# Nanobody substitutions at a helical site on FliT

An isoleucine on one helix of the target stood out at this site, with four hydrophobic side chains of the starting nanobody gathered around it. The target was the flagellar protein FliT from Aliamphritea. All structures and outcomes here were computed, so each verdict on binding is a prediction from a modeled interface and not a measurement.

Target sequence: MIDALRKILQLSEQILEAAEAQNWQAVETLQQQRELASEETKLTDVPQDKDTSLQAEDLIRHISQIDEKSLVLIEANRQELIKEKLQSNKRNKMARAYQNQPKY

Starting nanobody (VHH), numbered sequentially along the chain with no antibody scheme: EVQLQESGGGLVQAGGSLRLSCAASGRTGILKAMGWFRQAPGKEREFVAEIFLGIGVTYYADSVKGRFTISRDNAKNTVYLQMNSLKPEDTAVYYCAARDGFFSRYDYWGQGTQVTVSS

Predicted structure:
Amino acid sequence: MIDALRKILQLSEQILEAAEAQNWQAVETLQQQRELASEETKLTDVPQDKDTSLQAEDLIRHISQIDEKSLVLIEANRQELIKEKLQSNKRNKMARAYQNQPKY
Amino acid sequence: EVQLQESGGGLVQAGGSLRLSCAASGRTGILKAMGWFRQAPGKEREFVAEIFLGIGVTYYADSVKGRFTISRDNAKNTVYLQMNSLKPEDTAVYYCAARDGFFSRYDYWGQGTQVTVSS
Repeated sequence: MIDALRKILQLSEQILEAAEAQNWQAVETLQQQRELASEETKLTDVPQDKDTSLQAEDLIRHISQIDEKSLVLIEANRQELIKEKLQSNKRNKMARAYQNQPKY
Repeated sequence: EVQLQESGGGLVQAGGSLRLSCAASGRTGILKAMGWFRQAPGKEREFVAEIFLGIGVTYYADSVKGRFTISRDNAKNTVYLQMNSLKPEDTAVYYCAARDGFFSRYDYWGQGTQVTVSS
């Protein structure tokens, strides 16, 4: 579980960096990689010891804070594309794919 | 399979309070987080709050911070949304949702419960 959460954290940091750089292709690719890492957590046992549980809590809080920042940038880009009515199949696909994730 | 059932919606005056409940049944042991989303007429569904079931970490949309509290009852597989200081803009259908991986997609959804806040 902790290793999967660290991988998710690393990918979430990379997503934020890519969004800040307006590299929407990289955001889409990194989101797909993060989804695969998240799928690995479906089979993970819940930690029983206090130290591992505290590490998981810290990782989850950190991932959630990063995701909030990334969502602001990604949503702003989606709204700009809608307003300008410019057609980029890649950007439109990226924005629509993100709608199926929790909005923080 | 997981089933989610919301309850506690209704009509309330601005400044009032409601408590929503979401009972999970079926294979609930696979769930990693449960949360609440809402959808007002003509708007996209938006995130409201989430709780991670194993560790109890909570997260809130900025629009509801300080007014709404998500909590859970471990013994009943039930999460609650306490909504205080309600505003007309909180009027929406509120959906319970759940996910079976940490930060995975929310794949399990309830049918929704209407919350109407009158001025």

That isoleucine was target I60. The binder reached it with F52, I55 and V57 from CDR2, and with F102 and F103 from CDR3. Those last two also covered a hydrophobic patch that included target M1, L5, I8 and I63. Around the edge, binder K32 hydrogen bonded to the backbone of target K42, binder D100 formed a salt bridge with its side chain, and binder Y59 hydrogen bonded to target E68.

Each variant was built on, and compared with, the best design so far, called the working design.

## G54S/D100E

G54S/D100E was predicted to be beneficial and became the working design. In CDR2, S54 packed against target V46, where glycine had made no stable contact. In CDR3, the longer E100 still lay against target K42 but lost the salt bridge, while binder R105 gained a backbone hydrogen bond to target E35. The new contacts may have outweighed that loss, though neither substitution could be credited alone.

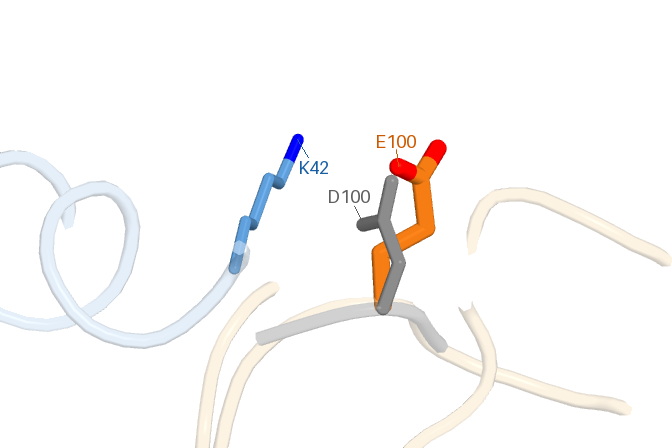
D100E beside target K42, with the old side chain in gray, the new one in orange and target residues in blue. In every panel, a dashed line is a polar contact in that particular model; the discussion ignores those that don't recur across predictions.

## I55M/S104R/Y106W

With I55M/S104R/Y106W, predicted affinity fell sharply, and the model could not place the binder reliably. I55 in CDR2 had packed on target V46 and E57. In CDR3, S104 had only grazed target E35, S38 and K42, and Y106 had no lasting contact. A long, positive arginine may have fitted poorly near K42, but any of the three changes could have been responsible.

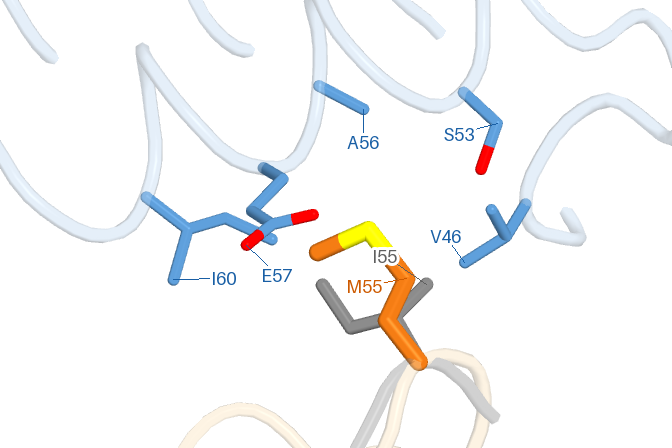
I55M laid onto the earlier pose, near target V46, E57 and I60.

## F102H

F102H was predicted to be severely damaging, leaving no dependable pose. The phenylalanine had sat among target M1, L5, T41, V46 and I60, with its backbone hydrogen bonded to S38 and T41. Histidine kept a ring but brought polar nitrogens, which probably lacked partners in this largely hydrophobic pocket.

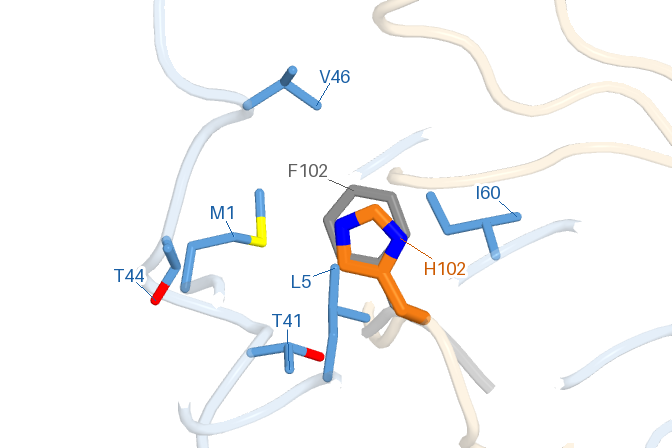
F102H on the earlier pose, among target M1, L5, T41, V46 and I60.

## K32F/F102L/F103Q

K32F/F102L/F103Q was predicted to be strongly deleterious, and no convincing complex emerged. K32 in CDR1 had donated hydrogen bonds to the backbone of target T41, K42 and T44, which a phenylalanine side chain cannot do. Both CDR3 rings went too, with a polar amide replacing the one that had covered target L5, I8, I60 and I63. The variant could not show which loss mattered most.

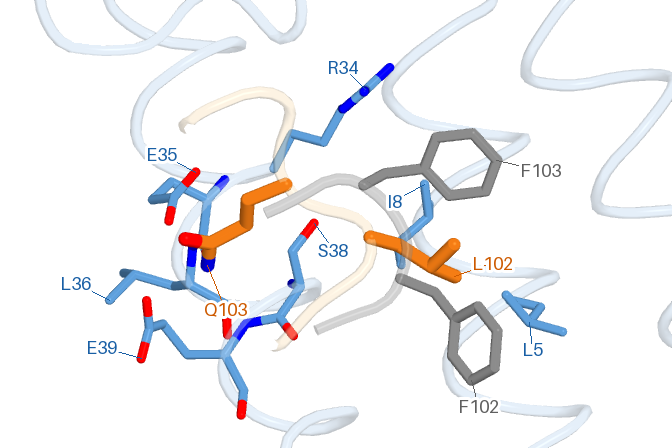
F102L/F103Q superimposed on the earlier pose, with target L5, I8, R34 and S38.

## F103L

F103L alone caused a large fall in predicted affinity, and the binding mode became uncertain. Leucine is hydrophobic too, so that property was apparently not enough here. The broad, flat ring of F103 probably spanned target L5, I8, I60 and I63 in a way that a shorter, branched side chain could not.

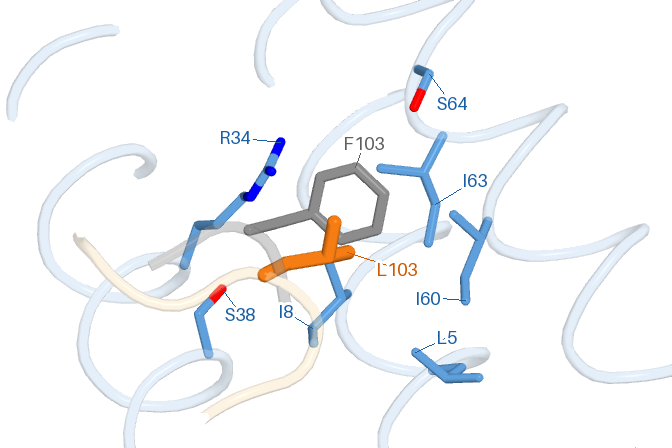
F103L with target L5, I8, I60 and I63.

## F52W/T58D

The CDR2 pair F52W/T58D was predicted to be highly damaging and gave no trustworthy pose. F52 had rested on target I60, while T58 had only brushed target R61. Tryptophan may have been too bulky beside I60. Aspartate could in principle have paired with R61, but its own effect was not separable.

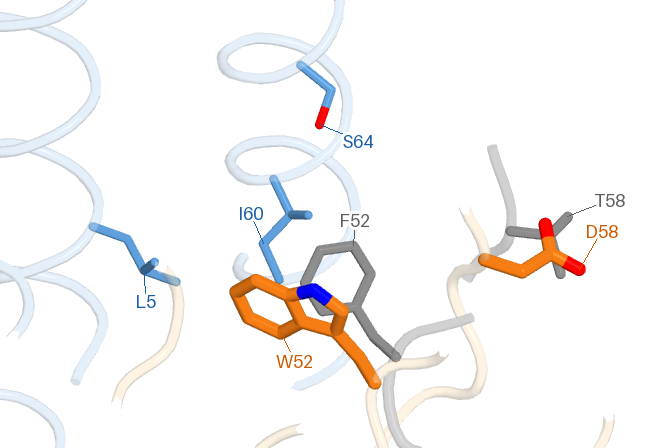
F52W/T58D with target L5, I60 and S64.

## K32W/F102N

Predicted affinity dropped steeply for K32W/F102N, which the model could not dock with confidence. Tryptophan removed the amine that had bonded to the target backbone at T41, K42 and T44. Asparagine put a small polar group into the pocket that had also disfavored histidine. Either change could plausibly have explained the result.

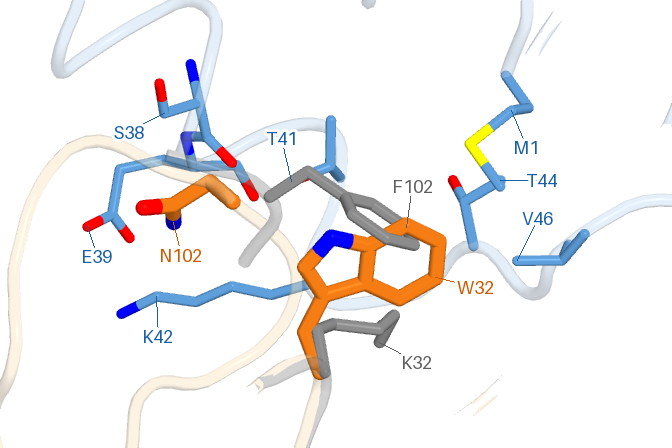
K32W/F102N overlaid on the earlier pose, near target M1, T41, K42 and T44.

## S54G/F103P/S104G

S54G/F103P/S104G was predicted to be very deleterious, with no settled pose. S54 had packed on target V46, and S104 had contributed little contact. Proline removed the F103 ring and constrained the CDR3 backbone where it had bonded to target S38. Given the F103L result, it was the likeliest cause, though not an isolated one.

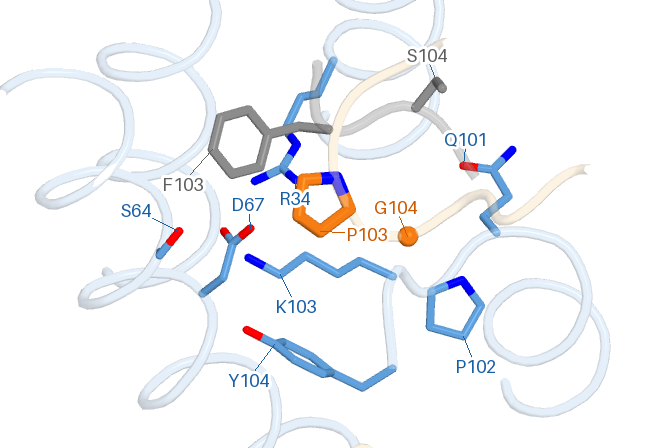
F103P/S104G laid onto the earlier pose, with target R34, S64 and D67.

## Y59L/R99Y

Y59L/R99Y lowered predicted affinity greatly and left the binder's placement unresolved. Y59 in CDR2 had packed on target S64 and Q65 and hydrogen bonded to E68, a polar stretch to which leucine could offer no side-chain hydrogen bond. R99 in CDR3 had no stable target contact, so any effect there may have been indirect.

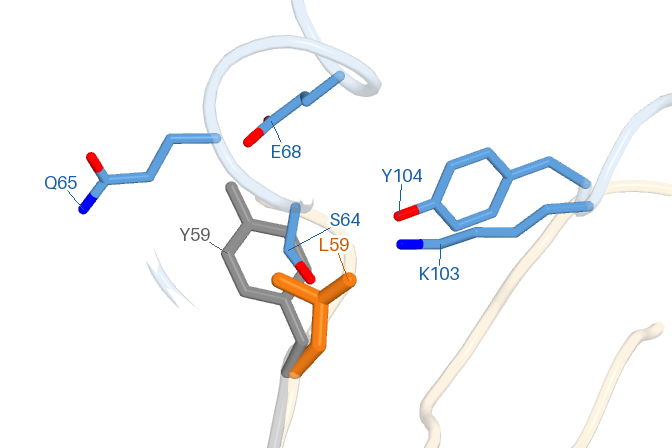
Y59L on the earlier pose, beside target S64, Q65 and E68.

## V57Y/Y59N

Predicted affinity rose with V57Y/Y59N, and this became the working design. Valine had touched target E57 and R61, whereas Y57 lay across target I60, R61 and S64. The shorter N59 hydrogen bonded to S64 in place of E68, which now formed a salt bridge with binder framework residue K65.

Binder K32 and I55 gained packing on target V46 and I60, respectively, although the backbone bonds from K32 to target K42 and from F102 to target S38 were lost. The pair in effect moved a tyrosine toward the hydrophobic center while keeping a polar group at the rim, which may explain the gain.

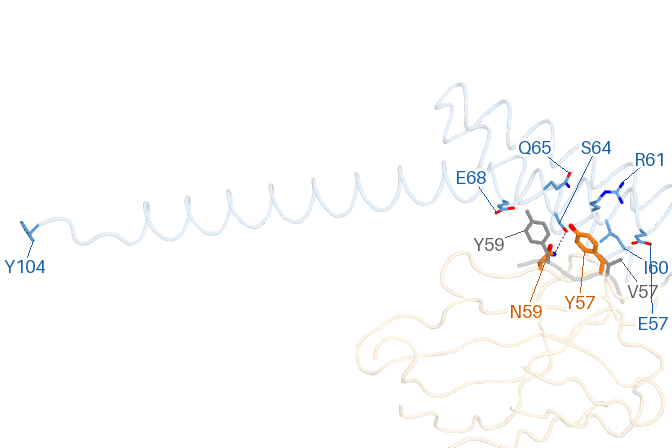
V57Y/Y59N with target E57, I60, R61, S64 and E68.

## G101L

G101L was predicted to be deleterious and was not kept. Glycine in CDR3 had only skimmed target S38, T41 and K42, while leucine packed on S38, E39 and K42. However, the pose shifted. Binder F102 lost its backbone bond to target T41, and binder K32 and S104 lost their packing on target V46 and S38. The added bulk seemed to displace better contacts than it made.

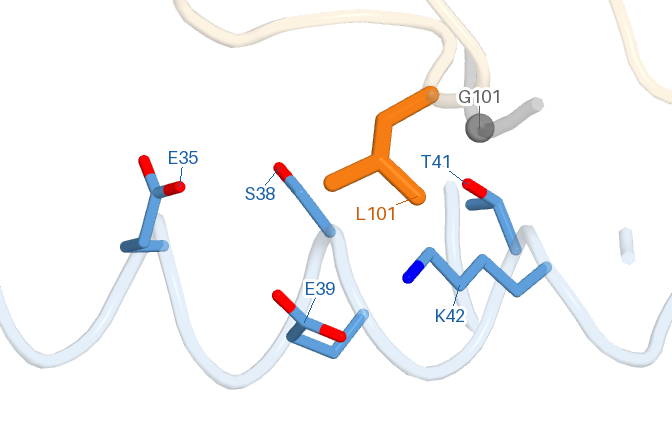
G101L with target S38, E39, T41 and K42.

## F52I/Y57I

F52I/Y57I was predicted to be severely deleterious, and no reliable complex was found. Both rings had packed on target I60, with Y57 also reaching R61 and S64. Two shorter, branched side chains probably could not cover the same stretch of helix.

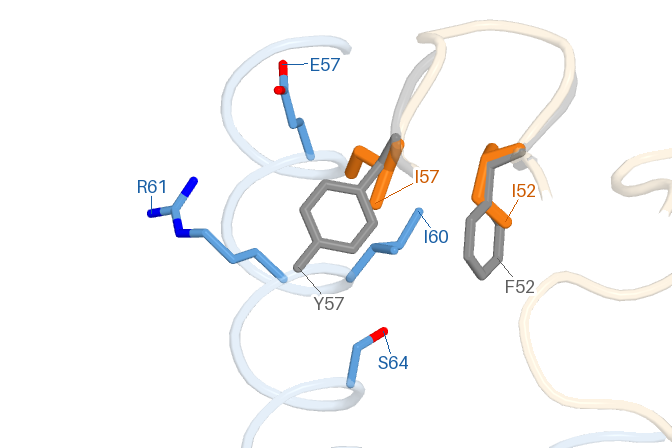
F52I/Y57I overlaid on the earlier pose, with target E57, I60, R61 and S64.

## F102M

F102M was predicted to be advantageous and joined the working design. Methionine kept the same packing partners, target M1, L5, T41 and I60, and the backbone bond to T41. The contacts therefore did not explain the gain. A flexible, nonpolar chain may simply have fitted better, which would agree with the poor showing of the variants carrying polar histidine or asparagine, or branched leucine.

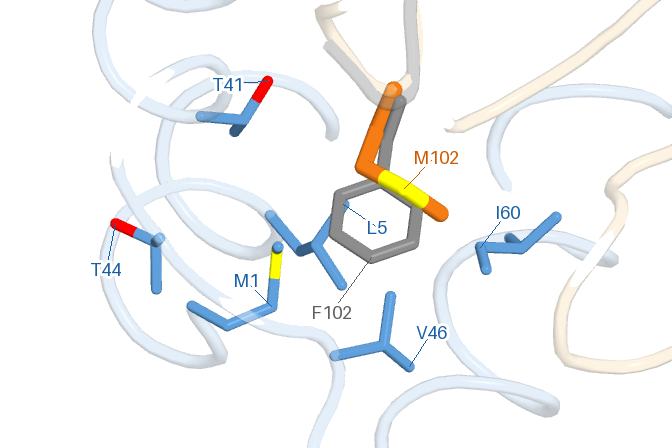
F102M among target M1, L5, T41 and I60.

## S54G/R105K

S54G/R105K was predicted to be neutral, so the working design stayed as it was. Lysine in CDR3 preserved both the packing and the backbone hydrogen bond that arginine had made with target E35, as suits a conservative swap. G54 kept only a faint contact with target V46, and binder Y57 lost its packing on target S64, at no evident net cost.

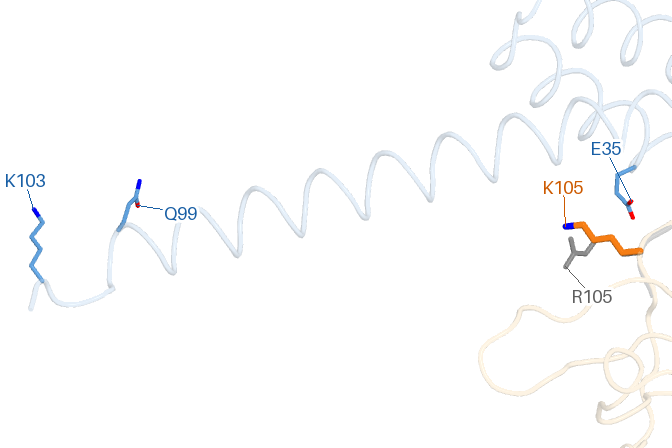
R105K with target E35, Q99 and K103.

## D107S

Predicted affinity was essentially unchanged by D107S, which was not adopted. D107 in CDR3 had formed a salt bridge with target K42, and serine made no lasting contact. Meanwhile, target V46 traded packing with binder K32 for packing with M102. The bridge may have been worth little, as is common when water competes for both charges.

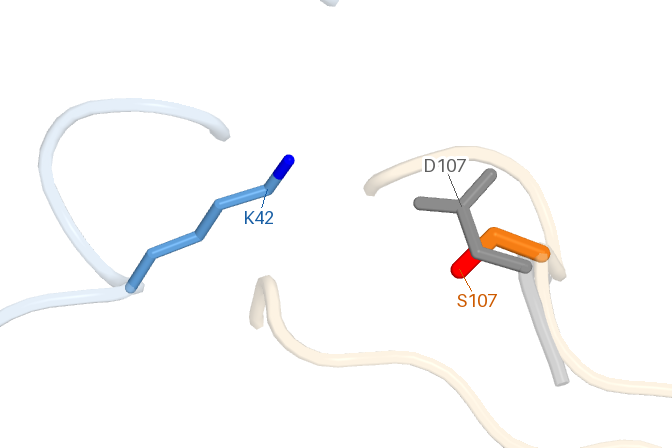
D107S beside target K42.

## R99S

R99S was predicted to be strongly damaging, and the pose could no longer be trusted. Target contacts offered no explanation, since R99 had no stable ones. The arginine may have supported the shape of CDR3 from within the binder, an idea that also fits the earlier Y59L/R99Y result.

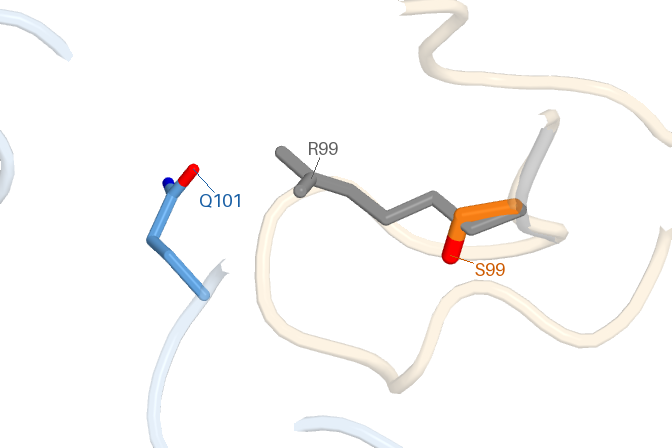
R99S laid onto the earlier pose, with target Q101.

## L53V/S54G/D107S

L53V/S54G/D107S was predicted to be beneficial and was carried forward. In CDR2, V53 came into light contact with target V46, G54 only grazed it, and neighboring I55 gained packing on it. S107 again gave up the bridge to target K42, and binder Y57 lost its packing on target S64.

S54G and D107S had each appeared in a neutral variant, which points toward L53V, perhaps through a small adjustment of the loop. It was never tried alone, however, so the gain belonged to the combination.

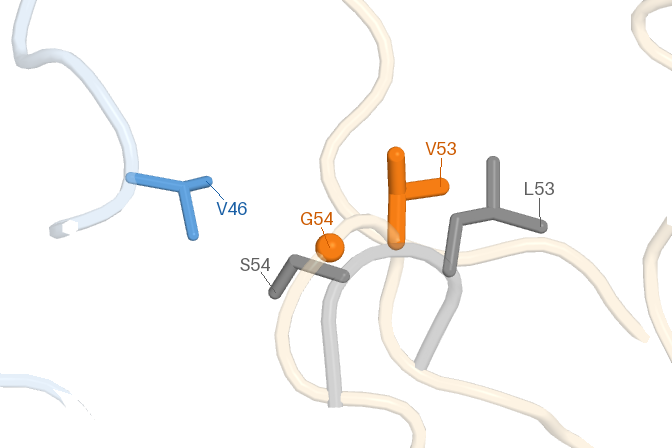
L53V/S54G beside target V46.

## The resulting design

That variant was the best overall, with a confidently modeled interface and a predicted affinity far above that of the start. It carried L53V/V57Y/Y59N/D100E/F102M/D107S, with position 54 back at glycine.

Final sequence: EVQLQESGGGLVQAGGSLRLSCAASGRTGILKAMGWFRQAPGKEREFVAEIFVGIGYTNYADSVKGRFTISRDNAKNTVYLQMNSLKPEDTAVYYCAAREGMFSRYSYWGQGTQVTVSS

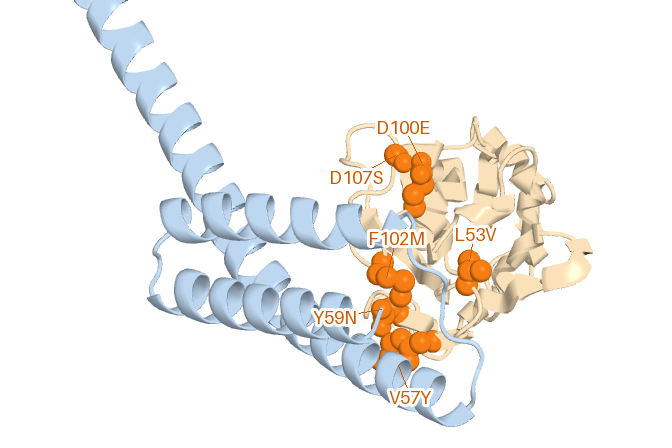
The whole final complex, with the target in pale blue, the binder in pale orange and side chains that differ from the start as orange spheres.

## What FliT wants from a binder

The predictions favored close hydrophobic coverage of target I60 and the adjoining M1, L5, I8 and I63. On the binder, that meant phenylalanine at 103 and a flexible, nonpolar methionine at 102. In CDR2, the favored set was F52, I55 and Y57, all against target I60, although none was tested singly.

At the rim, the best model used binder K32 to bond to the target backbone at T41, K42 and T44, N59 to bond to target S64, and a long basic residue at 105 against target E35. Framework residues K65 and E44 formed salt bridges with target E68 and R78, but their worth was untested. Salt bridges to target K42 appeared dispensable.

The predictions argued against polar side chains at binder position 102, leucine at 103, added bulk at 101, and replacing R99 despite its lack of stable target contacts.